Designing a minibinder for a protein adenylyltransferase

The target is a protein adenylyltransferase from Lactobacillales, possibly a single domain of the full enzyme.

Target sequence: MEYSEGKLPPSYDVAENELPYQIKLALWQTAFGLQKVDGLSPSEYMVELAYENIEGKKGYDAIYREISDYHREAHVDANTVEADIVSLRIAELLAEDHFLLSPSTLLGIHRHLFTDVFPEEIPVGKFRTVNITKKEPVLDGETVQYSSHFMIQDSLAYDFEKEQNFSYSNLTNEQKALHAMAFLADIWQVHPFREGNTRTVAVFGIQYLRKLGLHIDYSLFSEHVAFFRNALVLYYYQGEKQDKQYLKMFFENLLLGKQNVLSDEALRMKE

The starting binder has 69 residues: NPEENHAIMRAFFLFMFALLIKYDNNPVYDDDDETPFAGGEDDEEDRIIIEALYVLFKALFKALKELFK

Structure prediction before any mutation:
Amino acid sequence: MEYSEGKLPPSYDVAENELPYQIKLALWQTAFGLQKVDGLSPSEYMVELAYENIEGKKGYDAIYREISDYHREAHVDANTVEADIVSLRIAELLAEDHFLLSPSTLLGIHRHLFTDVFPEEIPVGKFRTVNITKKEPVLDGETVQYSSHFMIQDSLAYDFEKEQNFSYSNLTNEQKALHAMAFLADIWQVHPFREGNTRTVAVFGIQYLRKLGLHIDYSLFSEHVAFFRNALVLYYYQGEKQDKQYLKMFFENLLLGKQNVLSDEALRMKE
Amino acid sequence: NPEENHAIMRAFFLFMFALLIKYDNNPVYDDDDETPFAGGEDDEEDRIIIEALYVLFKALFKALKELFK
């Protein structure tokens, strides 16, 4: 500060609680990596603005204004707008330490990420009221069972209450990681939203894993998000192709520093 | 024991998910199609069945939670 105290302007912008360069880089790379599940890529300008944030030159609010102006002025296509906005919002959320273990946190993350992003008919910040399915390439077009929309609230309330009552005391990091993995996988299997389930659960999962004191290798979400999603599919598939070991391999690398080979080709099935 | 109770509750969820979806007349949305398609043939008895299944789900879920306390 170049001025004496008591004379500072009320609106003076002071950089506070800045995360280290390497952490911010990892969070932005995670945010961009998560878009790849839906085939989305950020604009070159979004990447430039991300680096200005990483270097401590711009805050998230300033970047939001600048990227929004760019989207309007350059008539950017809707998919790139989605990738840019959701990536920014993921990076912002992951920079915060605030977390509450509650289904309302899923709703809040979804609302923050996707407000004004999805078409109006897609509910944002609310659980879906329709059933959904997805043909999975890793299952040669078969599907995993998601919740009936009637059961979303009850099944999530059960899963969250059970997790809230679980004690992590006296567990090894391996035991903590595998228990948290199973909880996050159960939440993903419910698939409570019409769109944006994997990105929402991933952001929620990162926040929760940090709350548990687990070290996260963020490169897993930036470089192996497709493997992560396919591993969840194989974890829950009710048939011969079921294999719970791929998700375990992902979480061992993510949280325990292991170096399992995370091969997308190994996940594919022959027909 | 708590692990067995969880496994039973999860199996119950999976069973009820499938039944409620099977009899639900609402559209099922598929990422590969541009329009939703109806779950199955329109059947008034399916509507009655889904209401009964939902009531049954709530009752059994409550009973299982009390049993596992």
């Amino acid at each position: 500060m170049e001025y004496s105290e008591g004379k500072l302007p009320p609106s003076y912008d002071v950089a506070e609680n800045e995360l280290p360069y390497q952490i911010k880089l990892a969070l932005w790379q995670t945010a961009f990596g998560l878009q790849k599940v839906d085939g989305l890529s950020p604009s070159e300008y979004m990447v430039e603005l991300a680096y200005e944030n990483i270097e401590g030159k711009k805050g998230y609010d300033a970047i939001y204004r600048e990227i929004s102006d760019y989207h309007r002025e350059a008539h950017v296509d809707a998919n790139t707008v989605e990738a840019d906005i959701v990536s920014l919002r993921i990076a912002e959320l992951l920079a915060e330490d605030h977390f509450l273990l509650s289904p309302s946190t899923l709703l809040g993350i979804h609302r923050h990420l996707f407000t004004d992003v999805f078409p109006e008919e897609i509910p944002v910040g609310k659980f879906r009221t329709v059933n959904i399915t997805k043909k999975e390439p890793v299952l040669d077009g078969e599907t995993v069972q998601y919740s009936s929309h009637f059961m979303i609230q009850d099944s999530l309330a059960y899963d969250f209450e059970k997790e809230q009552n679980f004690s992590y005391s006296n567990l090894t990091n391996e035991q903590k990681a595998l228990h948290a993995m199973a909880f996050l996988a159960d939440i993903w299997q419910v698939h409570p939203f019409r769109e944006g389930n994997t990105r929402t659960v991933a952001v929620f999962g990162i926040q929760y894993l940090r709350k548990l004191g687990l070290h996260i290798d963020y490169s897993l979400f930036s470089e192996h998000v497709a493997f992560f999603r396919n591993a969840l599919v194989l974890y829950y598939y009710q048939g011969e192709k079921q294999d719970k070991q791929y998700l375990k391999m992902f979480f061992e690398n993510l949280l325990l520093g292991k170096q399992n080979v995370l091969s997308d080709e190994a996940l594919r099935m022959k027909e | 024991n708590p692990e067995e109770n969880h496994a039973i509750m999860r199996a119950f969820f999976l069973f009820m998910f499938a039944l409620l979806i099977k009899y639900d007349n609402n559209p099922v949305y598929d990422d590969d199609d541009e329009t939703p398609f109806a779950g199955g043939e329109d059947d008034e008895e399916d509507r009655i069945i889904i209401e009964a299944l939902y009531v049954l789900f709530k009752a059994l879920f409550k009973a299982l939670k009390e049993l596992f306390k």

The target's site has two parts. One is mostly helical, with the hydrophobic F150, M151 and Y158 lying among the acidic D154, D159 and D186. The other consists of loops, including V130 to K134, Q145 to S148 and the neighbourhood of H191, R194 and E195. The binder meets this surface with two helices and the long loop between them. Below, all mutations and all residues numbered up to 69 belong to the binder, and higher numbers belong to the target. Every structure and outcome here is computed, and none has been checked by experiment.

The first step is M9S+L20Y, both in helix 1. Once these mutations are made, the binder is predicted to grip the target far more loosely than the starting design does. Originally M9 rests on target Y158, and L20 fits against S148, F150 and M151. Serine removes hydrophobic surface and tyrosine adds bulk, but the variant cannot be placed reliably on the target, so its contacts offer no explanation. The starting design remains the current lead.

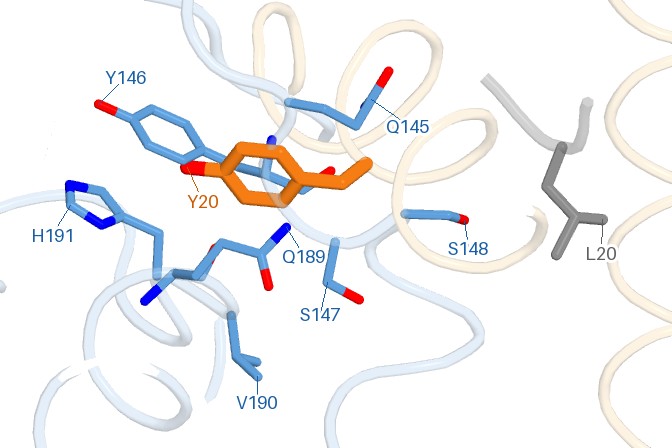
L20Y is overlaid on the earlier pose near target Q145 to S148 and Q189 to H191, with the old side chain gray, the new one orange and target residues blue. In every panel, a dashed line is a polar contact in that particular model; the text goes by what most predictions agree on, which may be fewer bonds.

With D31E, in the loop, the predicted hold on the target tightens. The aspartate forms a salt bridge with target K134 but sits near the like charge of E195. Glutamate instead makes hydrogen bonds to Y146 and H191, a salt bridge to R229, and backbone hydrogen bonds with T133 and R194. Its extra methylene probably lets the carboxylate reach more suitable partners. This variant becomes the current lead.

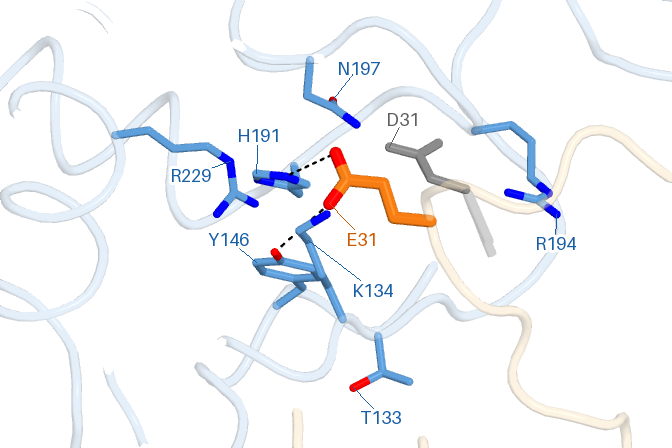
D31E is shown among target T133, K134, Y146, H191, R194 and R229, with the old binder laid onto the new pose.

The binder bearing L20Y+E34I is expected to stick far worse than the current lead. In helix 1, L20 lies against target S148 and M151, whereas tyrosine lies on F150. Binder F13 also loses M151, and D24 loses its hydrogen bond to H149. In the loop, I34 removes a charge near target E195 but makes only glancing contacts. Both poor variants so far share L20Y, which suggests that the ring fits badly, although neither isolates it.

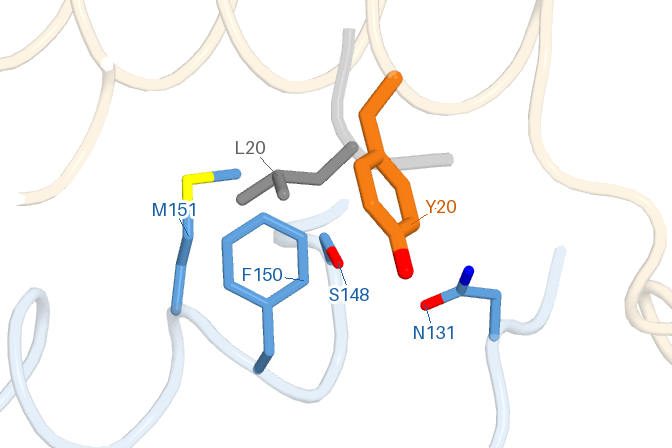
L20Y is shown beside target N131, S148, F150 and M151.

According to the structural model, H6Y+K58I greatly decreases binding. In helix 1, tyrosine keeps the histidine's contacts with target K162 and D186 and adds Y158 and D159. In helix 2, isoleucine gives up the lysine's salt bridge to D154 and hardly reaches the target. The lost charge pair may outweigh the added contacts, but the two effects cannot be separated. Neither mutation is kept.

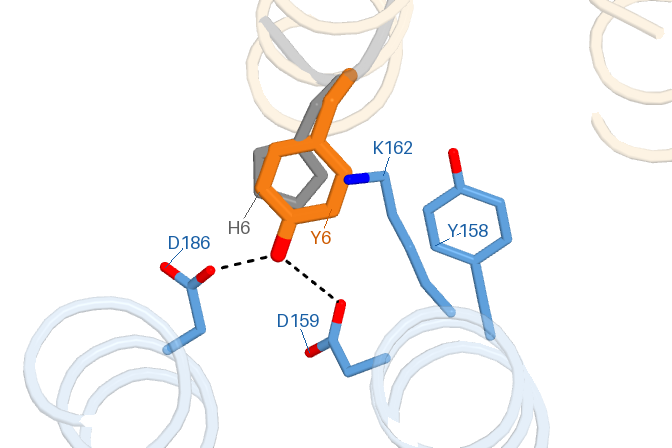
H6Y is shown with target Y158, D159, K162 and D186.

Once P36V is made in the loop, the binder is predicted to grip about as tightly as the current lead. Proline has no lasting contact, while valine leans on target T133. Elsewhere, binder L14 gains Q238 and E31 loses its hydrogen bond to Y146. These small exchanges bring no net benefit, and proline stays.

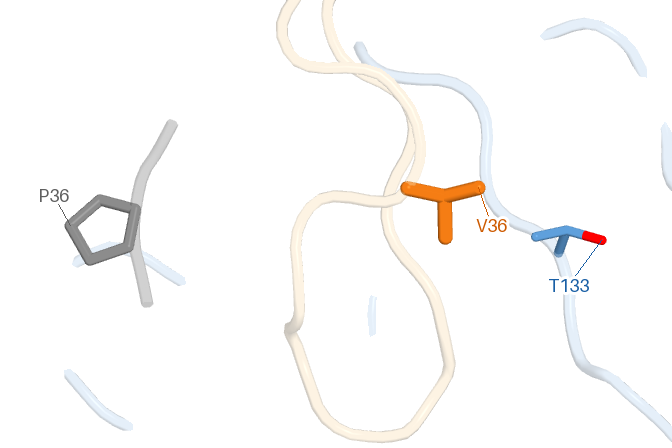
P36V is shown beside target T133, with the old binder laid onto the new pose.

With F17V+E31W, the modelled hold loosens. In helix 1, valine retains target Q145, S147 and M151 but falls short of Y146 and S155. In the loop, tryptophan exchanges all the glutamate's hydrogen bonds and its salt bridge for a contact with E195. Given the gain from D31E, the loss of that polar network is a likely cause, though valine may contribute. The pair is dropped.

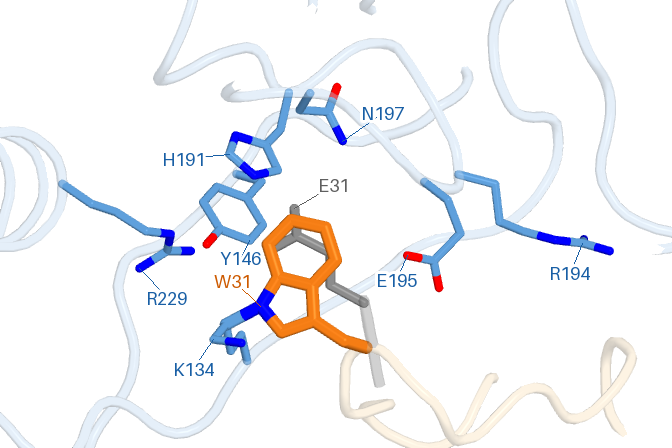
E31W is shown among target Y146, H191, R194, E195 and R229.

The binder bearing Y29L is expected to stick about as well as the current lead. Like tyrosine, leucine at this loop position touches target V130 and R194 and pairs its backbone with N131 and T133. Main-chain hydrogen bonds need no aromatic ring, which may explain the tolerance. Binder E31 loses its salt bridge to R229 without evident cost. The lead keeps Y29.

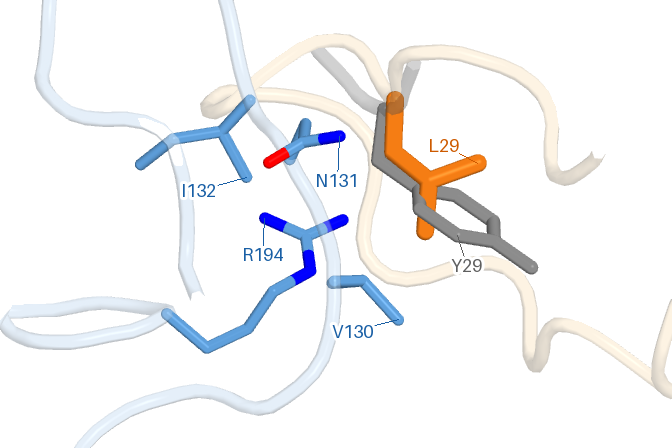
Y29L is shown with target V130, N131, I132 and R194.

According to the structural model, V28N decreases binding. This loop valine nestles against target N131, I132 and T133, whereas asparagine only grazes N131. The two side chains are similar in size, so the position seems to need a branched, nonpolar surface that an amide cannot supply. Valine is retained.

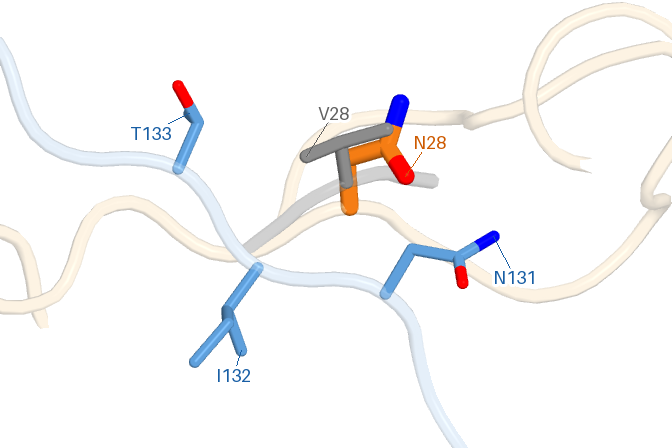
V28N is shown against target N131, I132 and T133.

Once R47F is made in helix 2, the predicted grip stays about the same. Neither arginine nor phenylalanine keeps a contact with the target. Even a drastic change of chemistry can matter little outside the interface, and the current lead is unchanged.

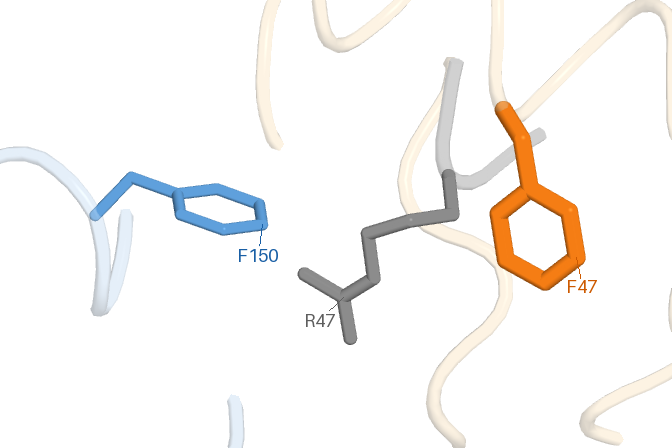
R47F is shown with target F150.

With F17S, in helix 1, the computed hold tightens. Phenylalanine spreads across target Q145, Y146, S147, M151 and S155. Serine sits against S147 and S148 and forms a hydrogen bond to the backbone of S148. Nearby, binder R10 gains a hydrogen bond to Y236 and L14 reaches Q238. A small hydroxyl group appears to suit this polar target loop, and may let the helix settle more favorably. F17S joins D31E in the current lead.

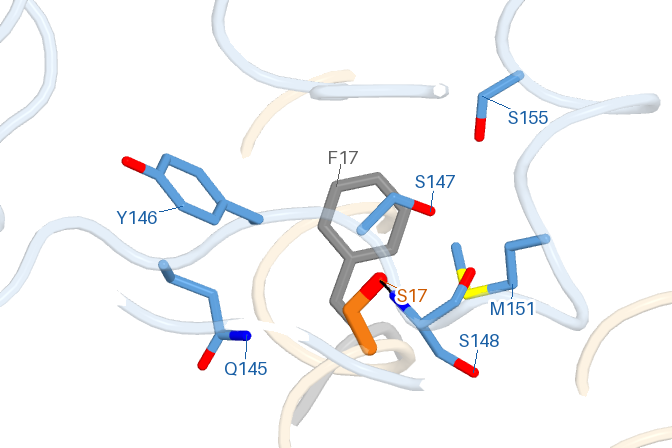
F17S is shown beside target Q145 to S148, M151 and S155.

The binder bearing E34G+Y54K is predicted to stick better than the current lead. In helix 2, lysine lies on target F150 as tyrosine did, presumably through its aliphatic stem. In the loop, E34 has no stable partner and glycine merely brushes R194. However, binder D30 gains a backbone hydrogen bond to R194 and E31 meets I132, while losing its salt bridge to R229. A more flexible, less acidic loop may seat better, but neither mutation is tested alone. Both are carried forward.

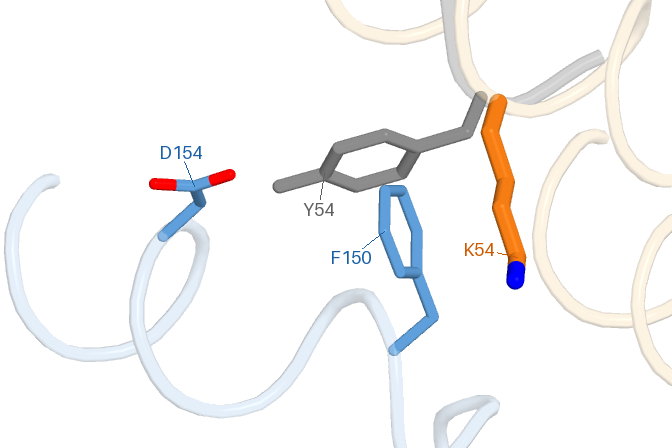
Y54K is shown with target F150 and D154.

According to the structural model, A18P+N25T leaves binding essentially unaffected. Proline in helix 1 makes fuller contact with target Q145 than alanine does, while binder L14 loses Q145 and Q238. Loop position 25 has no lasting target contact before or after. Proline usually strains a helix, yet no net penalty appears here. The pair is not adopted.

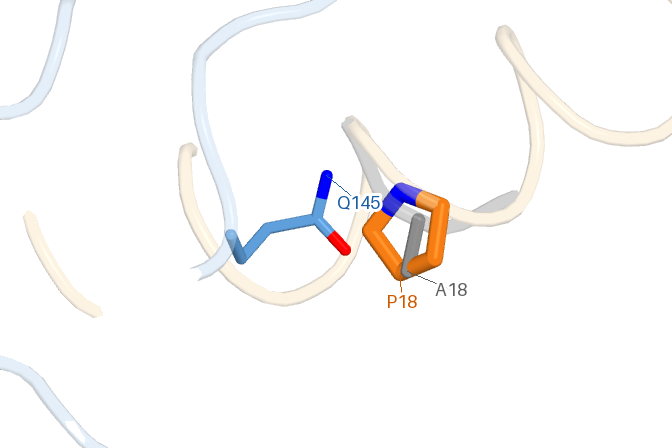
A18P is shown beside target Q145.

With F13V+D32L, the predicted hold loosens. In helix 1, F13 spans target M151, S155 and Y158, whereas valine reaches only M151. In the loop, leucine still touches K134 but cannot replace the aspartate's salt bridge to it. Either the smaller hydrophobic surface or the missing charge could account for the decline, and the current lead stands.

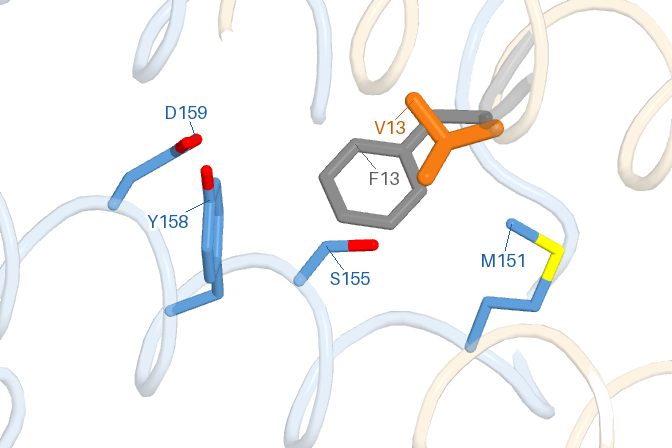
F13V is shown with target M151, S155, Y158 and D159.

The binder bearing F57Y is expected to stick about as well as the current lead. Either ring in helix 2 lies against target F150, M151 and D154, and the new hydroxyl adds a hydrogen bond to D154. That bond may do little more than replace bonds to water, and binder K65 also loses contact with Y158. Phenylalanine stays.

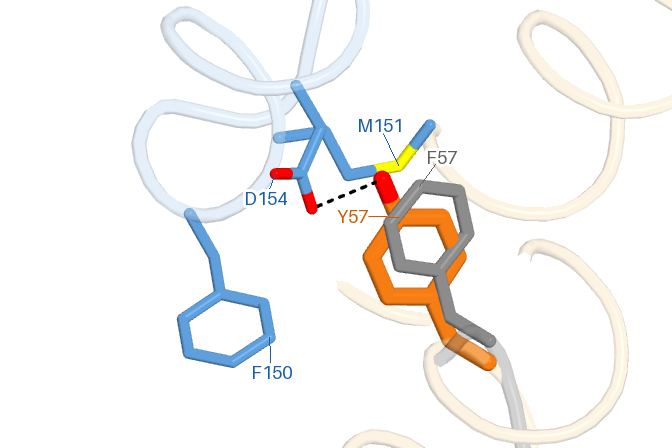
F57Y is shown against target F150, M151 and D154.

According to the structural model, V28I+F57Y leaves binding much as it is. Tyrosine again bonds to target D154, and isoleucine preserves the valine's contacts with N131, I132 and T133. Because F57Y alone is neutral, V28I appears neutral too. Set beside V28N, this supports a preference for a branched hydrophobic residue at position 28. Neither mutation is taken up.

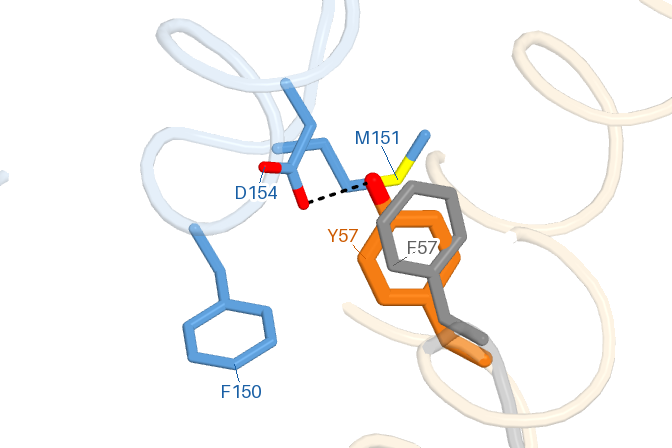
F57Y, here made together with V28I, is shown with target F150, M151 and D154.

Once L14D is made in helix 1, the binder is predicted to grip about as tightly as the current lead. Leucine rests among target Q145, Q189 and Q238, while aspartate forms hydrogen bonds to the latter two. Glutamines offer both methylene surface and polar ends, so one kind of contact can plausibly substitute for the other. The lead retains leucine.

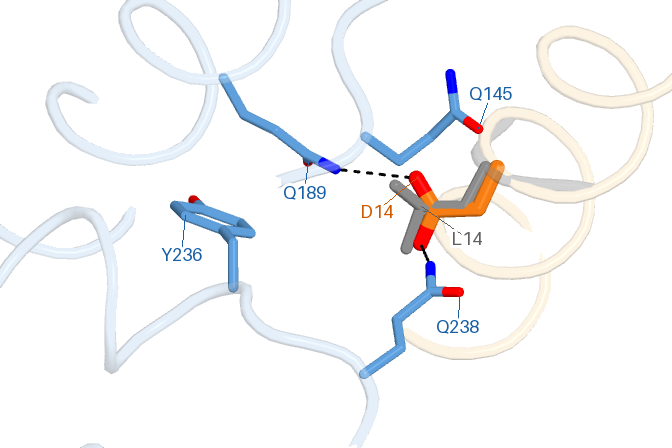
L14D is shown among target Q145, Q189, Y236 and Q238.

With A18T, also in helix 1, the modelled hold is about the same. Alanine only skims target Q145, and threonine forms a hydrogen bond to it, while binder L14 slips off Q189. As with F57Y, an added hydrogen bond brings no clear gain, and the mutation is set aside.

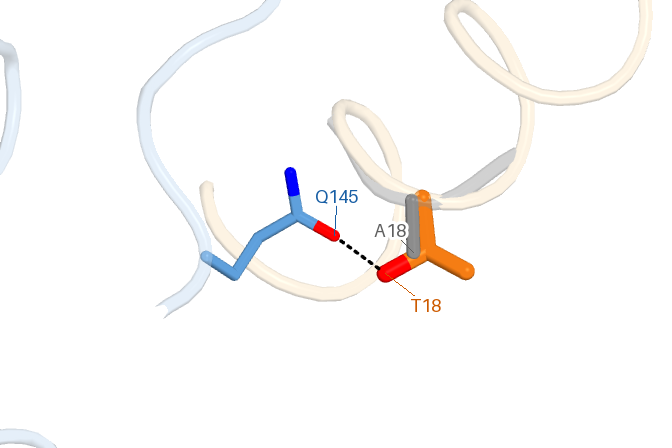
A18T is shown beside target Q145.

The binder bearing F37V+I50Y is predicted to stick better than the current lead. In the loop, F37 lies on target T133 and K135, whereas valine just grazes T133. In helix 2, I50 has no regular target partner, and tyrosine lightly touches H149 and F150. These contacts do not explain the gain, and neither mutation can be credited alone. Both are kept.

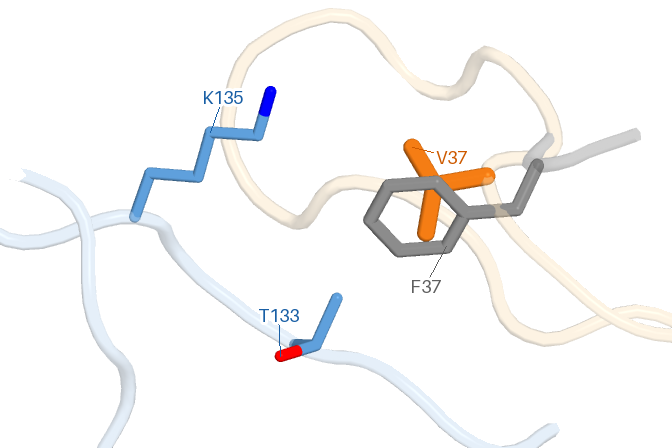
F37V is shown with target T133 and K135.

The best design overall carries F17S+D31E+E34G+F37V+I50Y+Y54K. Its interface is modelled with confidence, and its predicted binding is far better than that of the start.

Final sequence: NPEENHAIMRAFFLFMSALLIKYDNNPVYDEDDGTPVAGGEDDEEDRIIYEALKVLFKALFKALKELFK

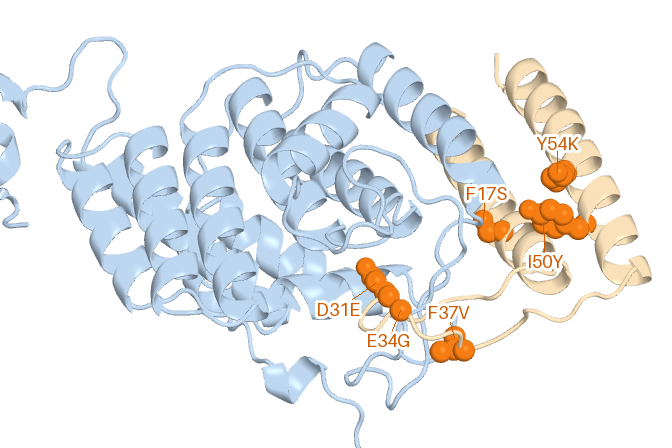
The whole final complex is shown with the target pale blue, the binder pale orange and the side chains that differ from the start as orange spheres.

On the target's helical surface, the predictions favor hydrophobic packing bordered by complementary charges. Binder M9, F13, M16, L20, F57 and F61 cover target F150, M151 and Y158, while R10 pairs with D159 and D186, H6 bonds to D186, and K58 pairs with D154. Of these, R10, M16 and F61 are never varied, so their roles rest on modelled contacts alone. Position 57 accepts phenylalanine or tyrosine.

Along the target's loops, the predictions favor a small hydrogen-bonding serine at binder position 17, valine or isoleucine at 28, and glutamate at 31, where it reaches target H191 and N197. The backbones of positions 29 and 31 pair with the target's N131 to T133 stretch, and D32 offers a negative charge to K134. E34G+Y54K and F37V+I50Y are favored as pairs, while positions 14, 18, 29, 36 and 47 tolerate the substitutions tried.

The predictions argue against asparagine at 28. On the weaker evidence of paired mutations, they also discourage bulky rings at 20 and 31, smaller side chains at 9 and 13, and removal of the charges at 32 and 58. An extra hydrogen bond or a larger side chain does not by itself improve predicted binding to this target.